The target is a PTS EIIB type-4 domain-containing protein.

Target sequence: MAISFLRIDDRLIHGQMAASWIGSSPCDGIVVVDDDAAANEIQKKVLLSILPSVKTWVFSISEATEKLPKVIESQKQYYVVVRSASALNRLAGQIPQLLKARSKVNVGPLSKRADAIAVNKGQSIVPEEIPAFRQLAGLGFSIEFRLLPDTVAVSWESVAKKLAG

Starting nanobody (VHH), numbered sequentially along the chain: QVQLQESGGGLVQAGGSLRLSCTTSGFNMNDHVLSWFRQAPGEEREFVGAIVISYDITDYADSVKGRFTISRDNAKNTFYLQMNSLKTEDTAVYYCAAIRLYDFLRGGPFSYWGQGTQVTVSS

Predicted complex (target, then binder):
């Protein structure tokens, strides 16, 4: 529908994300929601420049609360990207329509950290984000760890079962 | 090993000009955000400006816009801060700093710092 791709990515927009995912579903533009990026002029300028042929917006969560309901009702197809599961929870709490508009969430590869927990080939999560993933799933989001569009995904449910032991 | 070294600091009269240099080694400047910061005595370190060469982006703190310009010379692995119309308020230790672009995009702090060079603007 109006949100064709909802993604968690700790780098927000980058060339590998674009090369892998643009074209796998319709994209008329990319909406980045991140408080730090929206407040940092250099980071914002870089994000707006990475894909010059694709219209991009960078909003704080507060700005997205105003703007994203209009995106949800649009006839155009948007990618929505947030930095973390915690950020998505905050966004979903401000925009009740978000879950109904797009319940499927793709999780991108995490930048390396010593304490990261492997969840799929080439993908991991940090322990402090586990409660946020549980909360998203409890709200009804369908969370997938899929490296590339044509690869096998690992669901959050499968990951959560292994974490519980 | 990554290294950054500032040079060109000194004493200058108000209204004058000064150019700082930051010589880099151990990384490709095109893959980084390159920045200048400054710290006056008893103050927090503050952002002065930055350049992202690969996207032709510059940005500056409001207090220095129109007076300071960042440039670079890739062949010399050096980037510069041209300071014009200097004021006594510009007196500070100036630092150059760098961070890989993709670390910057994930919200990381600047990774590499120079030792600092003193700029003193007298009236």
């Amino acid at each position: 529908m109006a949100i064709s791709f909802l993604r968690i990515d700790d780098r927000l927009i980058h060339g590998q994300m674009a090369a892998s995912w643009i074209g796998s579903s319709p994209c008329d533009g990319i909406v980045v929601v991140d408080d730090d990026a929206a407040a940092n002029e250099i980071q914002k300028k870089v994000l707006l420049s990475i894909l010059p042929s694709v219209k991009t917006w960078v909003f704080s969560i507060s700005e997205a609360t105003e703007k994203l309901p209009k995106v949800i009702e649009s006839q155009k197809q948007y990618y929505v990207v947030v930095r973390s599961a915690s950020a998505l929870n905050r966004l979903a709490g401000q925009i009740p329509q978000l879950l109904k508009a797009r319940s499927k969430v793709n999780v991108g590869p995490l930048s390396k950290r010593a304490d990261a927990i492997a969840v799929n080939k080439g993908q991991s999560i940090v322990p402090e984000e586990i409660p946020a993933f549980r909360q998203l799933a409890g709200l009804g989001f369908s969370i997938e760890f899929r490296l590339l569009p044509d690869t096998v995904a690992v669901s959050w449910e499968s990951v959560a079962k292994k974490l519980a032991g | 090993q990554v290294q950054l070294q500032e040079s060109g600091g000194g004493l200058v009269q108000a209204g004058g000009s000064l150019r700082l240099s930051c010589t880099t080694s151990g990384f490709n400047m095109n893959d980084h955000v390159l920045s200048w910061f400054r710290q006056a005595p008893g103050e927090e370190r503050e952002f002065v400006g930055a350049i992202v060469i690969s996207y032709d982006i510059t940005d500056y703190a409001d207090s220095v816009k129109g007076r300071f310009t960042i440039s670079r010379d890739n062949a010399k692995n050096t980037f510069y801060l041209q300071m014009n119309s200097l004021k006594t308020e510009d007196t500070a230790v100036y630092y150059c700093a760098a961070i890989r672009l993709y670390d910057f995009l994930r919200g990381g702090p600047f990774s590499y710092w120079g030792q600092g060079t003193q700029v003193t603007v007298s009236s």

All structures here are computer models, and the effects on binding are predicted from them rather than measured.

The first candidate, L105Y+R106W+G107D, changes consecutive residues in CDR3. In the starting design, which serves as the parent, Leu105 packs against target Val46 and Leu47, while Arg106 forms a salt bridge with target Asp10, lies against Arg11 and hydrogen-bonds to Ser111. Both make backbone hydrogen bonds to target Arg83, and Gly107 grazes target Gln43 and Arg83. Predicted binding is much weaker, and the parent is kept. The candidate has no reliably modelled position on the target, so its contacts are unknown, and this comparison cannot assign the loss to any one mutation.

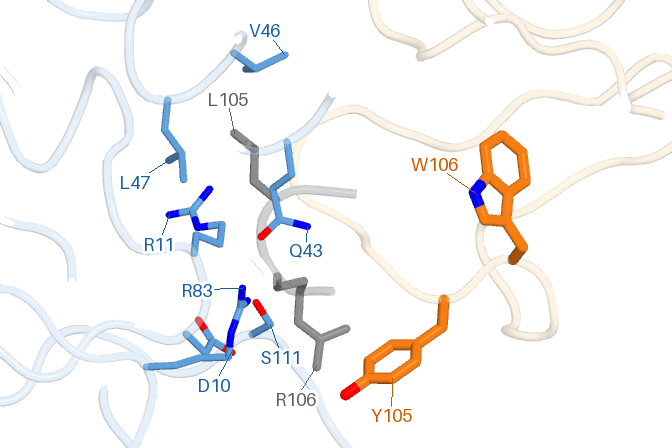
L105Y and R106W are overlaid on the parent's pose, with old side chains in gray, new ones in orange, and target residues including Asp10, Val46, Leu47 and Arg83 in blue. The close-ups each come from a single predicted structure, whose polar contacts are dashed; only those that persist from model to model count as bonds in the text.

Y102Q+L105Y+R106N also replaces Leu105 and Arg106, this time together with Tyr102, a CDR3 residue that rests against target Arg11. The combination gives much weaker predicted binding and is dropped. Its placement on the target is uncertain. Asparagine cannot reproduce the salt bridge to target Asp10, but that cost cannot be separated from the effects of the accompanying mutations.

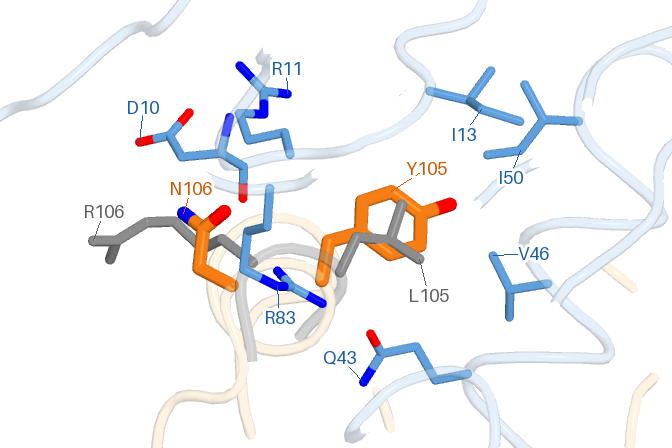
L105Y and R106N are shown with target residues including Asp10, Arg11, Val46 and Arg83.

L105F alters only the leucine that sits against Val46 and Leu47 on a target helix. Predicted binding is weaker, so leucine stays. No dependable bound structure emerges. Since phenylalanine is also hydrophobic, a plausible reading is that shape matters here, with a flat, larger ring fitting less well than a branched aliphatic side chain.

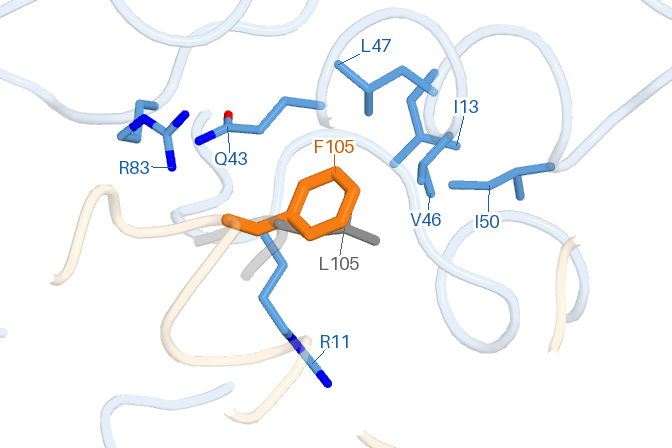
L105F is shown with target residues including Gln43, Val46, Leu47 and Arg83.

D59R reverses a charge in CDR2, where Asp59 contacts target Glu41 and Ile42 and forms a salt bridge with Lys45. Predicted binding is about the same, and the mutation is not adopted. Arg59 still touches target Glu41 and Ile42 and now forms its salt bridge with Glu41, but it brings a positive charge close to Lys45. The binder also loses the Thr58 backbone hydrogen bond to target Lys45, along with the packing of Ala50 against target Ile42 and of Arg106 against target Ser111. The new ion pair may roughly offset these costs.

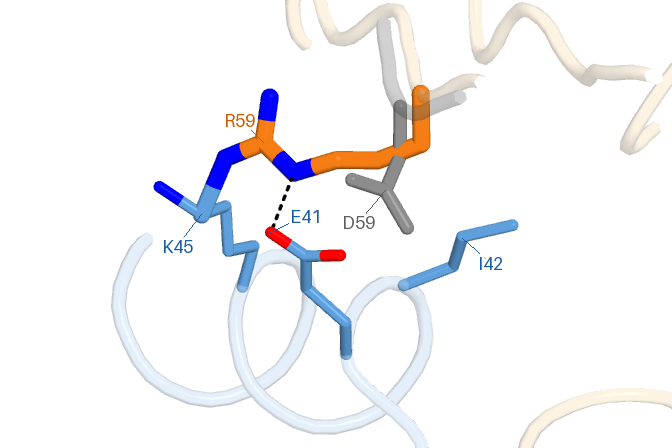
D59R is shown with target Glu41, Ile42 and Lys45.

D59W puts tryptophan in place of the same aspartate, the salt-bridge partner of target Lys45. This candidate is predicted to bind more weakly, and the parent stands. Its interface cannot be modelled with confidence. Tryptophan can form an ion pair with neither target Glu41 nor Lys45, and its rigid bulk may be hard to accommodate.

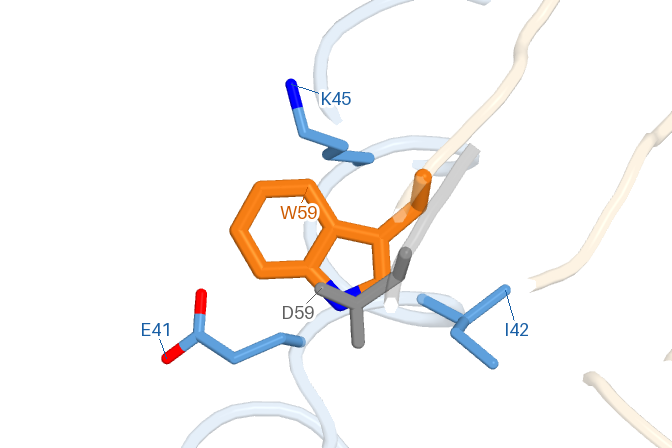
D59W is shown beside target Glu41, Ile42 and Lys45.

I57E introduces an acid at a CDR2 position where isoleucine lies against target Lys45 and Val46. Predicted binding is essentially unchanged, and Ile57 is retained. Glu57 stays against Lys45 and gains a hydrogen bond to target Ser49, but no longer packs against Val46. Elsewhere, binder Val52 gains contact with target Ile42, while binder Leu101 loses its packing with Val46. The exchange of some hydrophobic contact for a polar interaction appears to be about even.

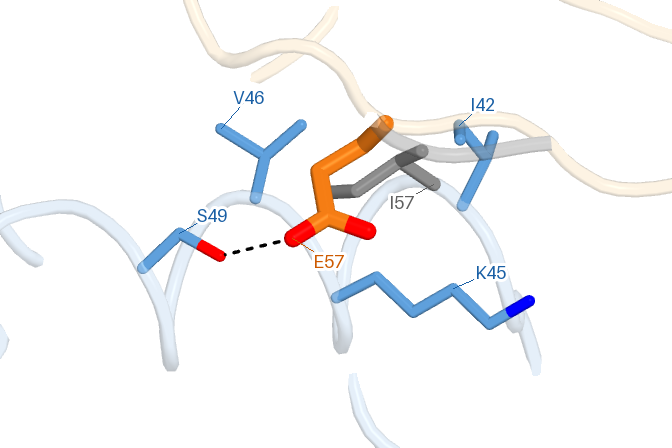
I57E is shown with target Ile42, Lys45, Val46 and Ser49.

L105Y, now on its own, replaces the leucine that contacts target Val46 and Leu47. The result is much weaker predicted binding, and the parent remains in place. Again there is no trustworthy pose to inspect. Together with L105F, this suggests that the site suits an aromatic ring poorly, and the tyrosine hydroxyl may add the cost of burying a polar group. L105Y could by itself account for the large losses in the first two candidates, which therefore say little about their other mutations.

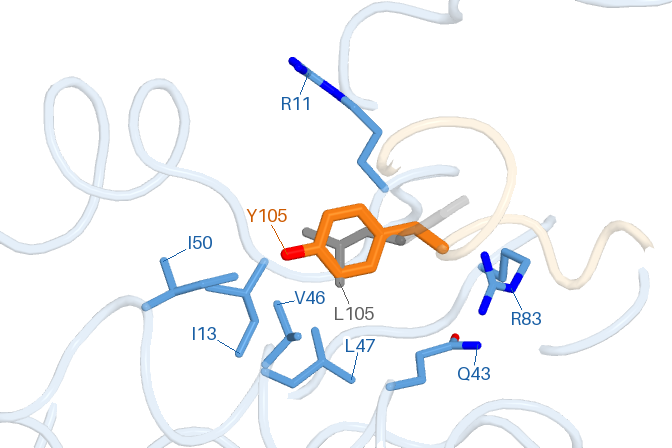
L105Y is shown with target residues including Val46, Leu47, Ile50 and Arg83.

Y55H+I57L+F104Y spans two binder loops. In CDR2, Tyr55 covers target Val46, Ser49 and Ile50, and Ile57 touches target Lys45 and Val46. In CDR3, Phe104 lies against target Ile42 and Gln43 and makes a backbone hydrogen bond to Gln43. Predicted binding is weaker than the parent's, and none of the mutations is kept. The bound arrangement is too uncertain to describe. Even fairly conservative replacements may disturb the fit along this helix, although their individual effects are unresolved.

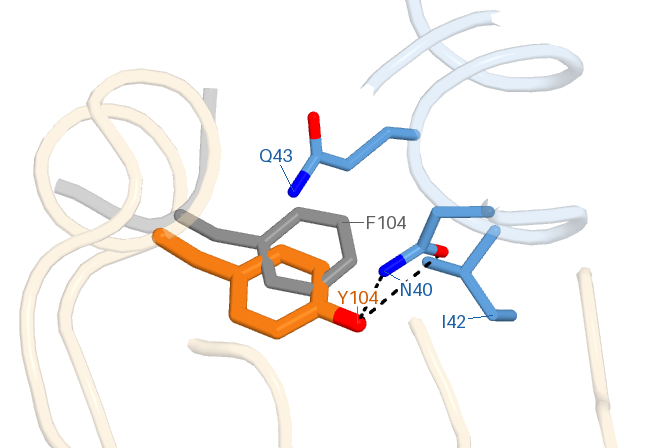
F104Y is shown with target Asn40, Ile42 and Gln43.

R100G removes the side chain of a CDR3 arginine that has no persistent contact with the target. Predicted binding is stronger, and this candidate becomes the parent. Gly100 makes no lasting contact either, so the contacts do not explain the gain. Glycine might let the loop adopt a more suitable conformation, or the loss of a positive charge might help near a target surface bearing Arg11, Arg83 and Lys112.

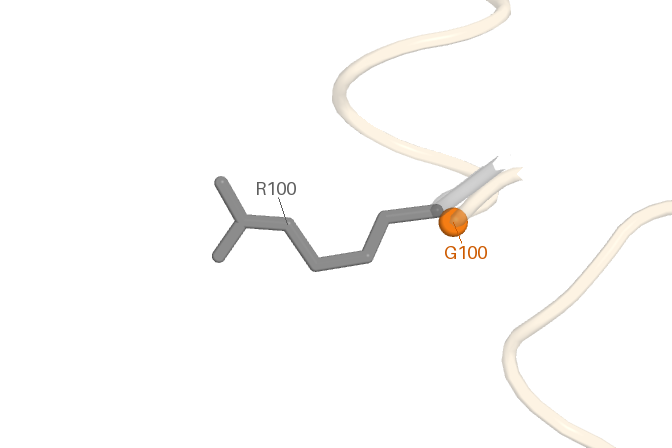
R100G is shown, with no target residue close enough to be drawn.

L101I exchanges the neighbouring CDR3 leucine, which packs against target Val46, for its isomer. Predicted binding becomes much stronger, and the mutation joins R100G in the parent. Ile101 itself only brushes Val46, and the new contacts arise nearby. Binder Tyr102 now lies against target His14 and hydrogen-bonds to the backbone of Gly15, while binder Leu105 gains packing with target Gln43. Isoleucine branches closer to the backbone than leucine does, and it probably helps by favouring a loop shape that presents these neighbours better.

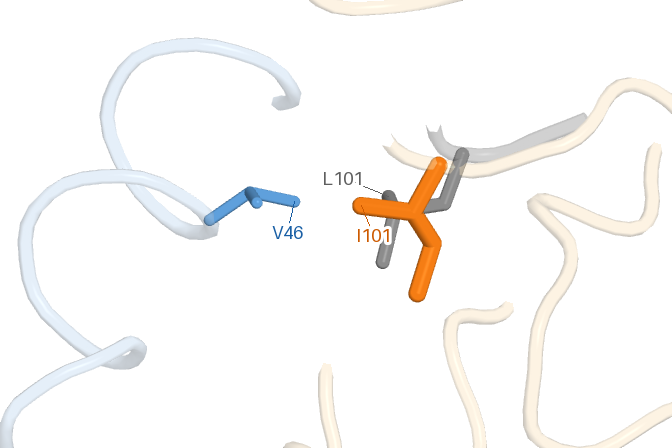
L101I is shown next to target Val46.

N30R adds a positive charge in CDR1, at an asparagine that does not consistently reach the target. There is no appreciable change in predicted binding, and Asn30 is kept. Arg30 also forms no stable contact, which is the likely reason it matters so little.

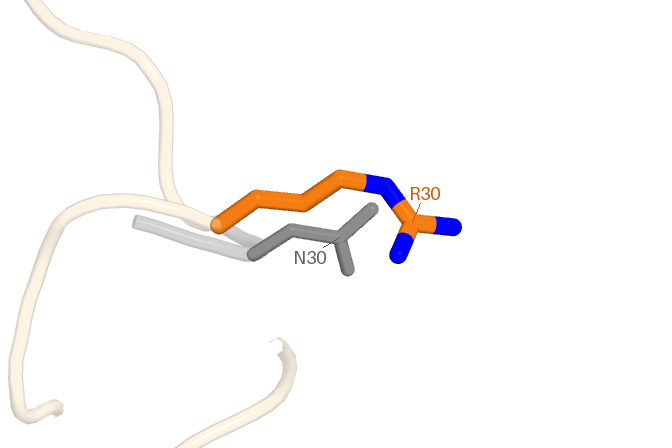
N30R is shown without target residues, as none lies close enough.

Y102L replaces the CDR3 tyrosine that, in the current parent, contacts target Arg11 and His14 and hydrogen-bonds to the Gly15 backbone. With leucine here, predicted binding is much weaker, so tyrosine stays. Leu102 retains only the Arg11 contact, and added packing between binder Ala50 and target Ile42 does not compensate. Leucine has neither the ring nor the hydroxyl of tyrosine, and the loss supports the inference that the His14 and Gly15 interactions underlie much of the benefit of L101I.

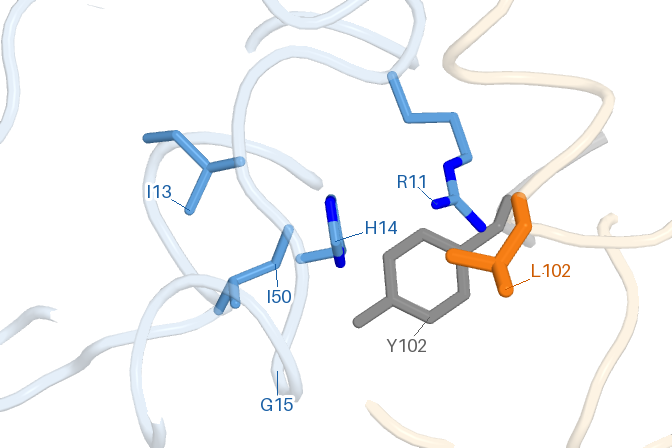
Y102L is shown with target residues including Arg11, His14 and Gly15.

S54R+G108L+F110Y combines a CDR2 mutation with two in CDR3, all at residues lacking sustained contact with the target. The candidate shows stronger predicted binding and takes over as the parent. None of the new side chains engages the target steadily, so direct contacts offer no explanation. An effect on loop conformation or support is possible, but the gain can be credited only to the set.

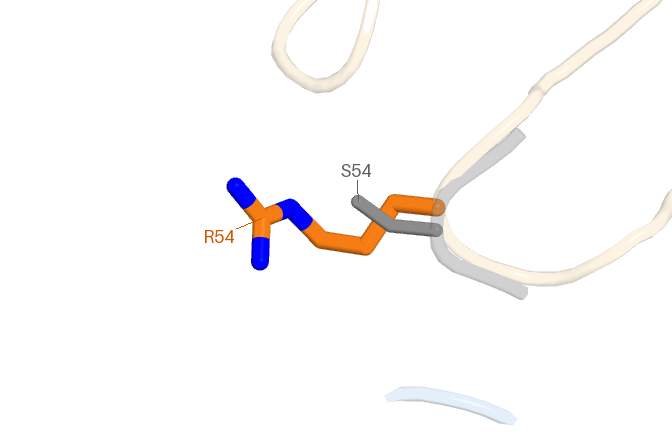
S54R is shown, with no target residue near enough to appear.

D59V places a small hydrophobic side chain where Asp59 touches target Glu41 and Ile42 and pairs with Lys45. Predicted binding stays level with the parent's, and the mutation is not carried forward. Val59 preserves the packing against Glu41 and Ile42, but both the salt bridge and the backbone hydrogen bond from binder Thr58 to Lys45 disappear. These polar interactions seem to bring little net benefit, perhaps because water competes for them.

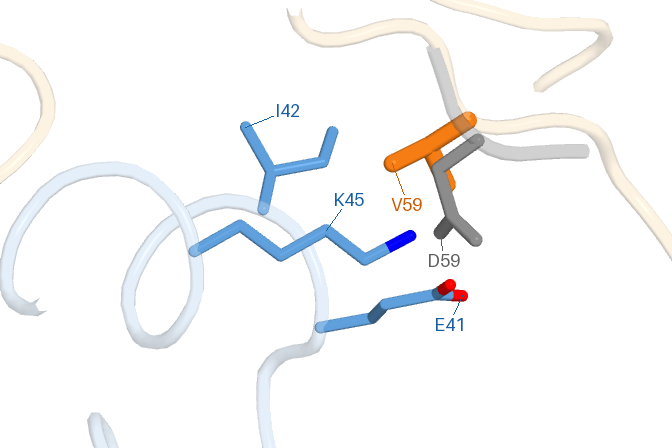
D59V is shown with target Glu41, Ile42 and Lys45.

D59M substitutes a longer, flexible side chain for that aspartate beside target Glu41, Ile42 and Lys45. Predicted binding is again about the same, and Asp59 remains. Met59 packs against each of these residues, although the salt bridge and the binder's Thr58 hydrogen bond are lost. Because arginine, valine and methionine are all tolerated, the loss with tryptophan, seen in an earlier parent, more likely reflects its bulky ring than the missing negative charge.

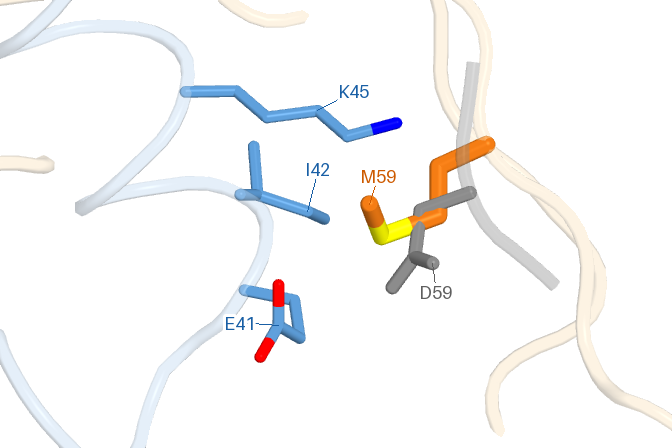
D59M is shown alongside target Glu41, Ile42 and Lys45.

The best design overall carries S54R+R100G+L101I+G108L+F110Y. Its predicted binding is much stronger than that of the starting design, and its interface is modelled with confidence.

Final sequence: QVQLQESGGGLVQAGGSLRLSCTTSGFNMNDHVLSWFRQAPGEEREFVGAIVIRYDITDYADSVKGRFTISRDNAKNTFYLQMNSLKTEDTAVYYCAAIGIYDFLRGLPYSYWGQGTQVTVSS

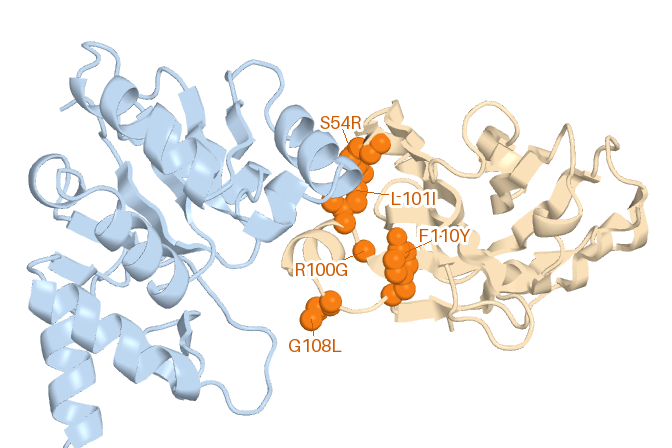
The final complex is shown with the target in pale blue, the binder in pale orange, and the side chains that differ from the start as orange spheres.

The predictions favour a binder that covers the target helix from Glu41 to Ile50 with largely hydrophobic side chains. Binder Phe47, in the framework, and Phe104 meet target Ile42, while binder Val52, Tyr55, Ile57 and Leu105 gather around target Val46. CDR3 also engages the adjacent surface, with Tyr102 reaching target Arg11, His14 and Gly15. Binder Arg106 pairs with target Asp10 and binder Asp103 with target Lys112, although neither salt bridge is tested in isolation, and Arg106 also lies near the like charges of target Arg11 and Lys112.

The clearest predicted preferences in the binder are leucine at 105, tyrosine at 102 and isoleucine at 101, which appears to position the other two. Gly100 and the combination of Arg54, Leu108 and Tyr110 are also favoured despite making no steady contact. Position 57 accepts glutamate as well as isoleucine, and position 59 accepts either charge or a moderately sized hydrophobic side chain. The changes to avoid, on these predictions, are phenylalanine and especially tyrosine at 105, leucine at 102, tryptophan at 59, and the combination Y55H+I57L+F104Y.